Interviewer: The target is a chagasin domain protein (proteinase inhibitor I42) from an unclassified Bacillus: MLALLLLLGCTDAREPIDEETPLKSPPGLTISVGEETITPVLGSYSWSYDRGDGTATGEHADSAAPPDLVEGQKVVNVNTNTKVRLNFEIQPAHYQVRIWNSQNDIIRTDNTVVLSGFKGKAIYEVLATWGQGTASYAFALNVKED

The starting minibinder is: MSLEYRYNEDEKPKVKVYGSEGEVYEIEDAELRLREGDIQAWLLKARYEGEPPKYLGLILRNGRLINFAPLSEDPELVERKLREKFRLYLR

Structure prediction before any mutation:
């Protein structure tokens, strides 16, 4: 297990997760897509909040799977050259980007938003981790041929 | 669901667990499943009145709650989520 985790670059770049101002809920996320900015749908999360008095709270919210969360949203058109940037309110220690099909299967997992190899609606899930917990964010893009 | 955790460096973790409808779960058991340095992963068994038991997991760093795996009737699912979250804090 640990050896496989180390194969991801061995640059233990994960921060000590010493967030300067603890949050009561997961940080916000916006996504720059070319000249557009979109707000993903917050999905499932587990979040802990240390009250500073020797107690803490934890909250878990369930959600529908990403394909259902993004249903009915207007999607931005992109091609494989479009620049996509994730703008976290607070930088996570790490995150991954999953791509889902319409049958609620995860078909691909990457460290970035991958546009190549898709045509039509691509459904993304950003799964991110901080010292206080984890959160999932969903959005979709319409990938056009170049 | 939600929980309220009290820091306790000397004993098994103490937590109050609430279901989404306000159910108050009694903690029947707590077992340390994984430990690496200052990170611990605990599996807890919880019950609401006469219903079948459910399980949750806690991730603690030096006795402080940093993450958790939510309540589920499926202990194998909870164990899997707990282990996944535990790995996030390893170096």
């Amino acid at each position: 297990m640990l050896a496989l985790l180390l194969l991801l670059g061995c640059t233990d770049a994960r921060e000590p997760i010493d967030e300067e101002t603890p949050l009561k809920s997961p940080p916000g996320l916006t996504i720059s897509v070319g000249e557009e900015t979109i707000t993903p749908v917050l999905g499932s999360y587990s979040w802990s909040y240390d009250r500073g008095d020797g107690t803490a709270t934890g909250e878990h919210a369930d959600s529908a799977a990403p394909p259902d969360l993004v249903e009915g949203q207007k999607v931005v058109n992109v091609n494989t050259n479009t620049k996509v940037r994730l703008n976290f309110e607070i930088q996570p220690a790490h995150y991954q980007v999953r791509i889902w099909n319409s049958q609620n299967d995860i078909i691909r997992t990457d460290n970035t938003v991958v546009l190549s190899g898709f045509k039509g609606k691509a459904i993304y899930e950003v799964l991110a981790t901080w010292g206080q917990g984890t959160a999932s964010y969903a959005f979709a893009l319409n990938v056009k041929e170049d | 669901m939600s929980l309220e955790y009290r820091y306790n460096e000397d004993e098994k973790p103490k937590v109050k667990v609430y279901g989404s409808e306000g159910e108050v779960y009694e903690i029947e058991d707590a077992e340390l499943r994984l430990r690496e340095g200052d990170i611990q992963a605990w599996l807890l068994k919880a019950r609401y009145e006469g219903e079948p038991p459910k399980y949750l997991g806690l991730i603690l760093r030096n006795g402080r709650l940093i993450n958790f795996a939510p309540l589920s009737e499926d202990p194998e699912l909870v164990e899997r989520k707990l282990r996944e979250k535990f790995r996030l804090y390893l170096r």

How does it sit?

Designer: Structures and outcomes here are all computed, not measured. Binder M1, L3, Y5 and Y7 pair backbones with target H60, G58, A56 and G54. The binder's sixth strand runs along target S46 to D50, and its helix reaches target S46 and T129.

Interviewer: What do R6F and F68Q do?

Designer: Binder R6 grazes target G54 and T55; F68 covers target S46, W47 and G58 to H60. Predicted binding is improved, making this the baseline. F6 rests against target T55, while Q68 hydrogen-bonds to target S46, W47 and E59. Either edit could be responsible.

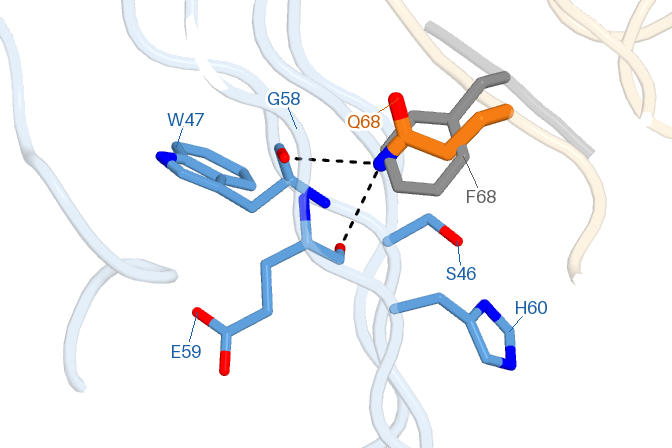
F68Q, old side chain gray and new orange, with target S46, W47 and G58 to H60 in blue. Dashes in these pictures mark polar contacts in a single prediction; only those that persist from model to model count as bonds in the text.

Interviewer: And L3H with Y5L?

Designer: Both old residues pair with the target strand, lying against its G58 and A56. The design ranks far lower. No reliable pose emerges, so disrupted strand pairing is only a guess.

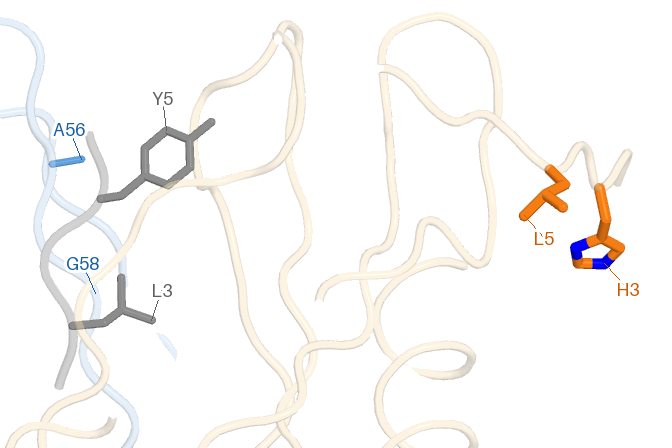
L3H and Y5L overlaid on the earlier pose, beside target A56 and G58.

Interviewer: What about E4R and L88M?

Designer: Binder E4 forms a salt bridge with target R51, and helix residue L88 contacts target H94. The modelled interaction gets weaker. R4 bonds to target T55 but brings positive charge near R51, probably a cost. M88 moves to target T129.

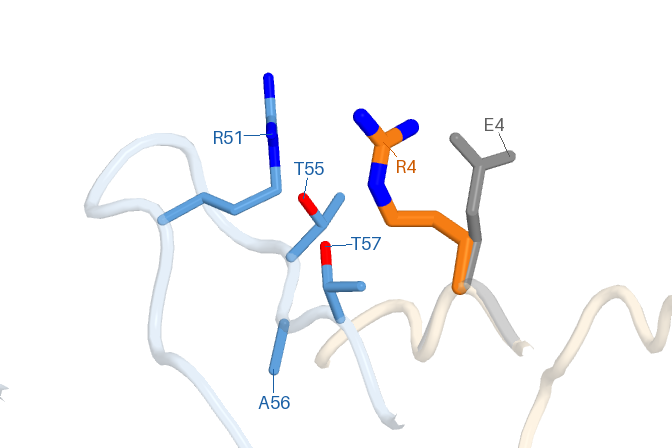
E4R beside target R51 and T55, with the old binder overlaid on the new pose.

Interviewer: S2Y with R64S?

Designer: Binder S2 skims target G58 and E59; R64 pairs with the charge of target D50. Predicted binding is essentially unchanged, and the baseline stays. Y2 meets target T57, perhaps offsetting the lost salt bridge.

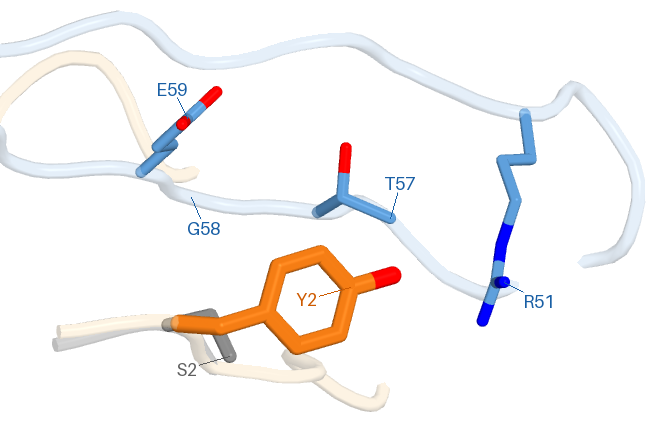
S2Y near target T57, G58 and E59.

Interviewer: How do E4L and I66A fare?

Designer: Binder E4 bridges to target R51, while I66 only brushes target S48 and G131 to G133. This ranks higher and becomes the baseline. L4 lies against target R51 and T55, so nonpolar contact may substitute for charge pairing. A66 makes little contact, though its smaller size could also matter.

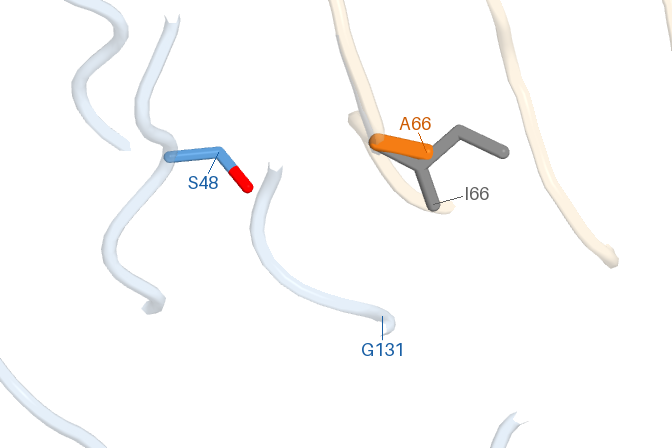
I66A near target S48 and G131.

Interviewer: Y5R and A66V?

Designer: Binder Y5 pairs with target A56; A66 hardly reaches the target. The step is predicted to impair binding greatly. R5 sits near target R51, and the strand pairing slips by one residue, possibly through charge repulsion. V66 adds little contact.

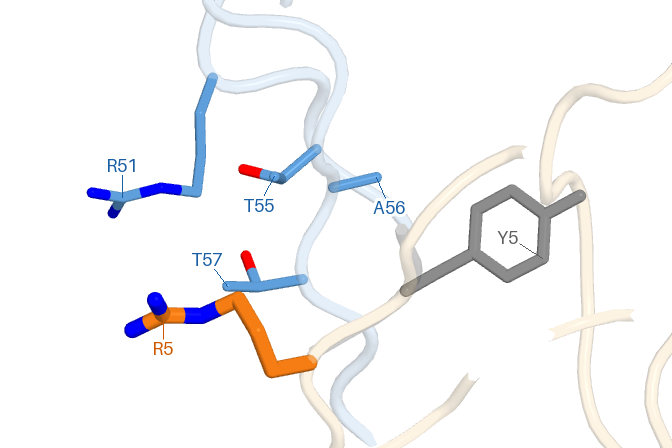
Y5R with target R51, T55 and A56.

Interviewer: What happens with M1H and L88M?

Designer: Binder M1 and L88 make backbone bonds to target H60 and H94. The design ranks much worse. Both bonds survive, H1 leans on H60, and M88 reaches target L127. However, binder Q68 and K85 lose contacts with target S46, which may explain the drop.

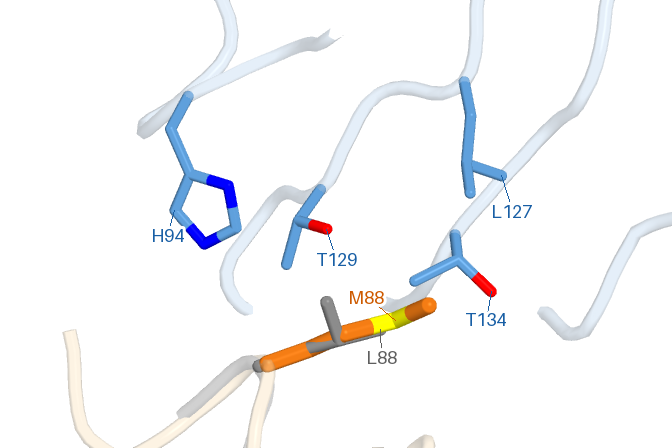
L88M among target H94, L127 and T129.

Interviewer: L60V with Q68F?

Designer: Binder L60 has no lasting target contact; Q68 hydrogen-bonds to target S46 and E59. Predicted binding is sharply reduced. F68 trades those bonds for packing that extends to target H60. V60 stays off the interface, so any effect it has may run through the binder's fold.

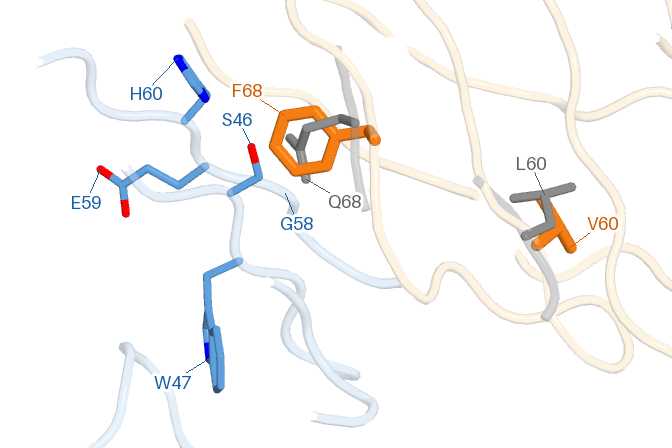
Q68F and L60V, with target S46, E59 and H60.

Interviewer: And Y5L with N67T?

Designer: Binder Y5 rests on target A56, and N67 hydrogen-bonds to target S46 and T134. The modelled interaction gets much weaker. L5 keeps the backbone pairing without the packing, and T67 loses the asparagine's bonds. Both replacements may be too short.

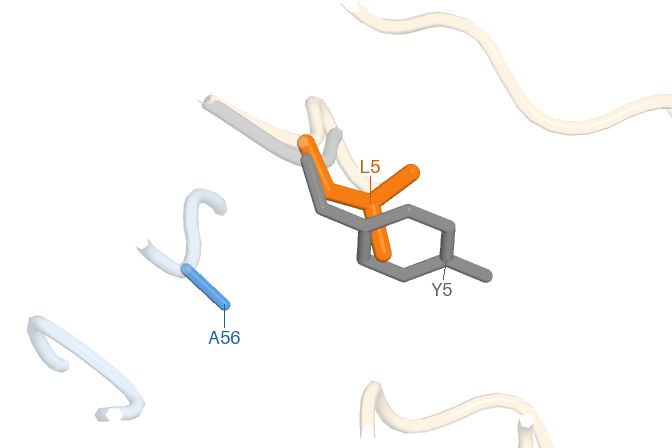
Y5L beside target A56.

Interviewer: What of Q68E and L88F?

Designer: Binder Q68 bonds to target S46 and the E59 backbone; L88 touches target H94. This ranks far lower. E68 exchanges target E59 for W47 and S48, and F88 leaves H94 for target T129. An acid near E59 may be unfavorable, as may losing H94.

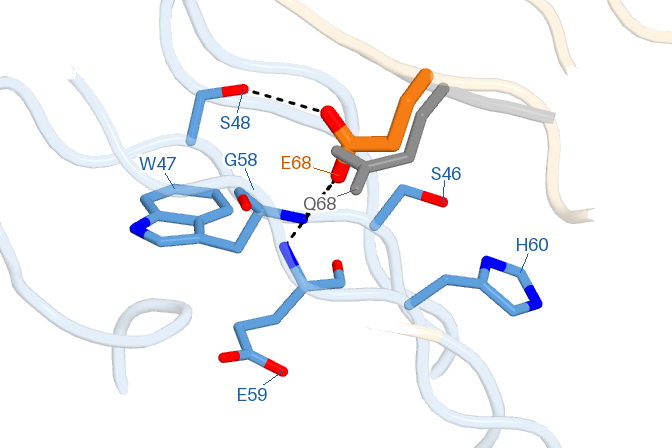
Q68E among target S46, W47, S48 and E59.

Interviewer: A66S together with Q68F?

Designer: Binder A66 grazes target S48 and the G131 turn, while Q68 bonds to target S46 and E59. The step is predicted to improve binding, and both edits enter the baseline. S66 hydrogen-bonds to target S48, G131 and G133; F68 spreads across target S46, W47 and G58 to H60. Since F68 also appears in the L60V step, its partner edit seems to matter.

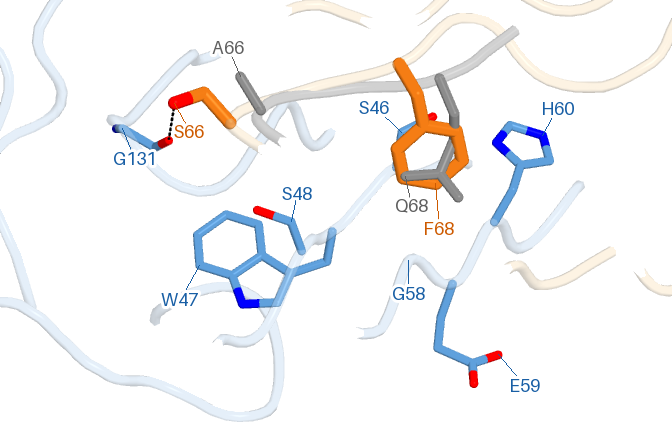
Q68F and A66S with target S46, S48, H60 and G131.

Interviewer: How about K85Y and R91K?

Designer: Binder K85 hydrogen-bonds to target S46; R91 has no regular partner on the target. The design ranks worse. Y85 lies against target T134 instead, and K91 stays free, so the missing bond is the likelier cause.

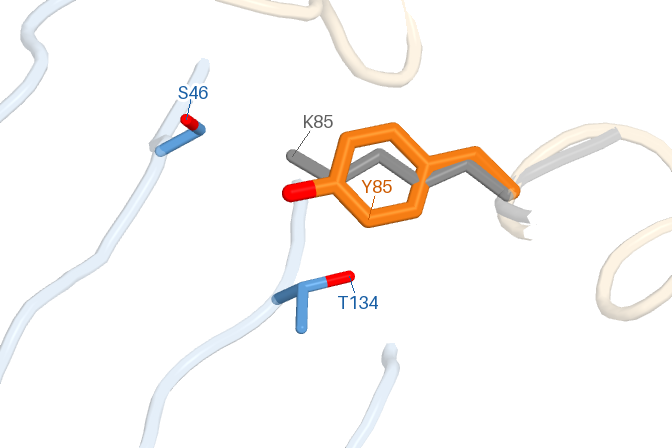
K85Y near target S46 and T134, with the old binder overlaid on the new pose.

Interviewer: Y7K and R91Y?

Designer: Binder Y7 hydrogen-bonds to target D50 and nestles against target G54 to A56; R91 is free. Predicted binding is reduced. K7 keeps only the backbone bond to G54. Y91 finds target R14, apparently too little to replace the lost ring.

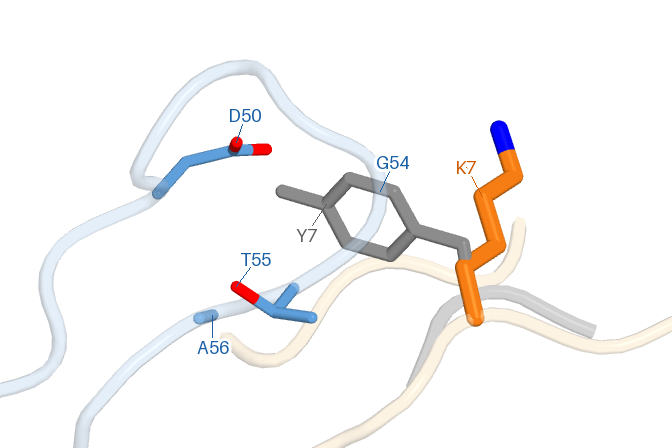
Y7K beside target D50 and G54 to A56.

Interviewer: What do M1F and K85E do?

Designer: Binder M1 pairs with and lies against target H60, while K85 bonds to target S46. The modelled interaction gets far weaker. F1 preserves the methionine's contacts, but E85 disengages, suggesting that the charge reversal is the main cost.

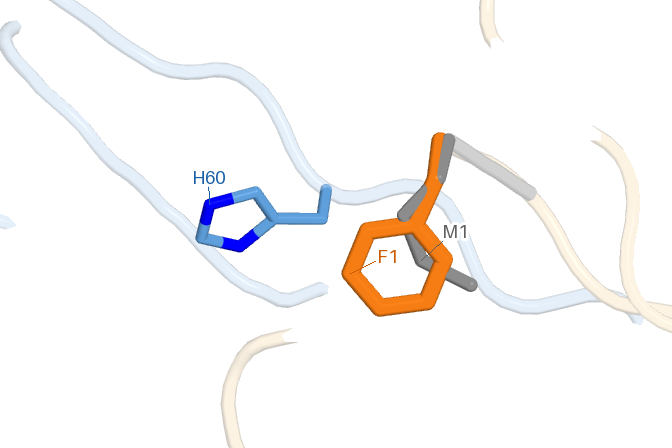
M1F beside target H60.

Interviewer: L3N with Y5S?

Designer: Binder L3 and Y5 pair with target G58 and A56. This ranks much lower. Neither replacement holds onto the target, the pose shifts, and neighboring contacts go too. Small polar residues probably support this strand poorly.

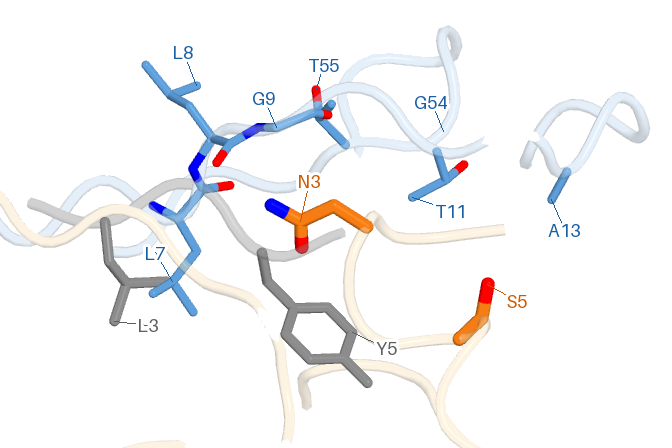
L3N and Y5S, with the old binder overlaid on the new pose, near target L7, L8, G54 and T55.

Interviewer: Y5W and R64E?

Designer: Binder Y5 pairs with target A56, and R64 bridges to target D50. Predicted binding is greatly reduced. W5 keeps the pairing and rests on A56, but E64 puts an acid beside D50. Repulsion plausibly costs more than simply removing the bridge, though tryptophan's bulk may contribute.

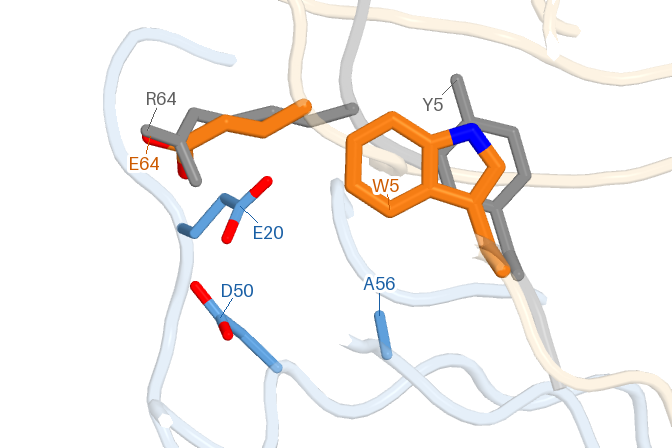
Y5W and R64E with target E20, D50 and A56.

Interviewer: And Y7K with L56F?

Designer: Binder Y7 engages target D50 and G54 to A56; L56 sits off the interface. The design ranks far worse. K7 again retains only its backbone bond, and binder S66 and N67 lose bonds to target G131 and T134. F56 gains no target contact and might disturb the fold.

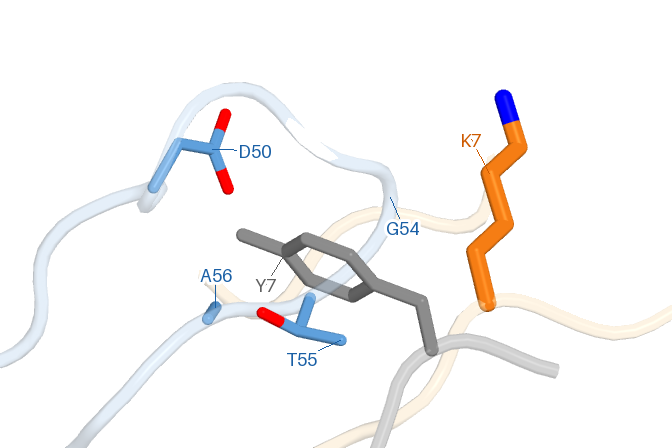
Y7K with target D50, G54, T55 and A56.

Interviewer: R61K and F68L?

Designer: Binder R61 forms a salt bridge with target E19, and F68 spans the patch around target W47 and H60. The edits are predicted to impair binding. K61 loses the bridge despite keeping its charge, and L68 reaches neither W47 nor H60. Shorter reach could explain both losses.

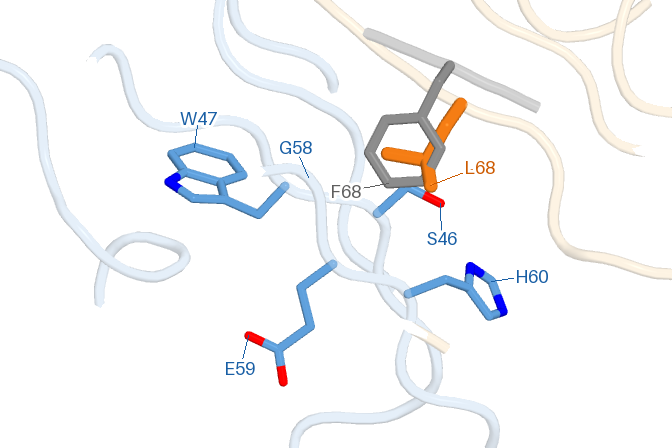
F68L with target S46, W47 and G58 to H60.

Interviewer: Which design ranks highest overall?

Designer: The one carrying E4L, R6F and I66S, with F68 restored. It ranks far better than the start, and its interface is confidently predicted: MSLLYFYNEDEKPKVKVYGSEGEVYEIEDAELRLREGDIQAWLLKARYEGEPPKYLGLILRNGRLSNFAPLSEDPELVERKLREKFRLYLR

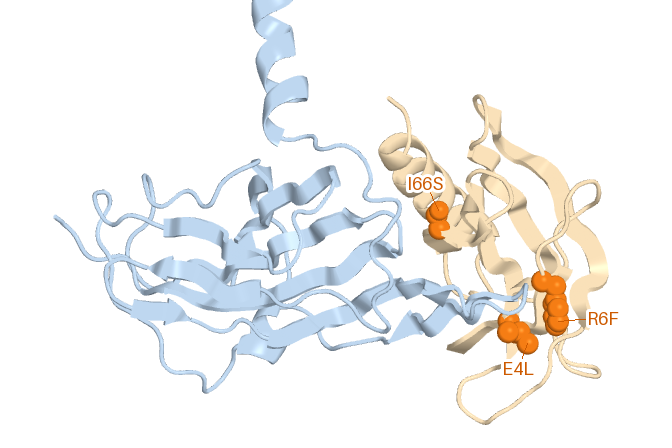
The final complex, target pale blue and binder pale orange, with side chains that differ from the start as orange spheres.

Interviewer: What does this target want from a binder?

Designer: Edits come in pairs, so individual preferences are inferred. The predictions favor a first strand paired along target G54 to H60, keeping binder L3, Y5 and Y7, with nonpolar residues at 4 and 6 over target T55.

On the sixth strand they favor a small polar S66 and N67 for hydrogen bonds near target G131 to T134, alongside a broad ring at 68, although glutamine also serves there in earlier baselines. Binder R61 and R64 complement target E19 and D50, while K85 bonds to target S46 and L88 contacts target H94.

They disfavor positive charge beside target R51, acids at binder 64, 68 or 85, small polar residues at 3 and 5, and possibly resizing binder L56 or L60 away from the interface.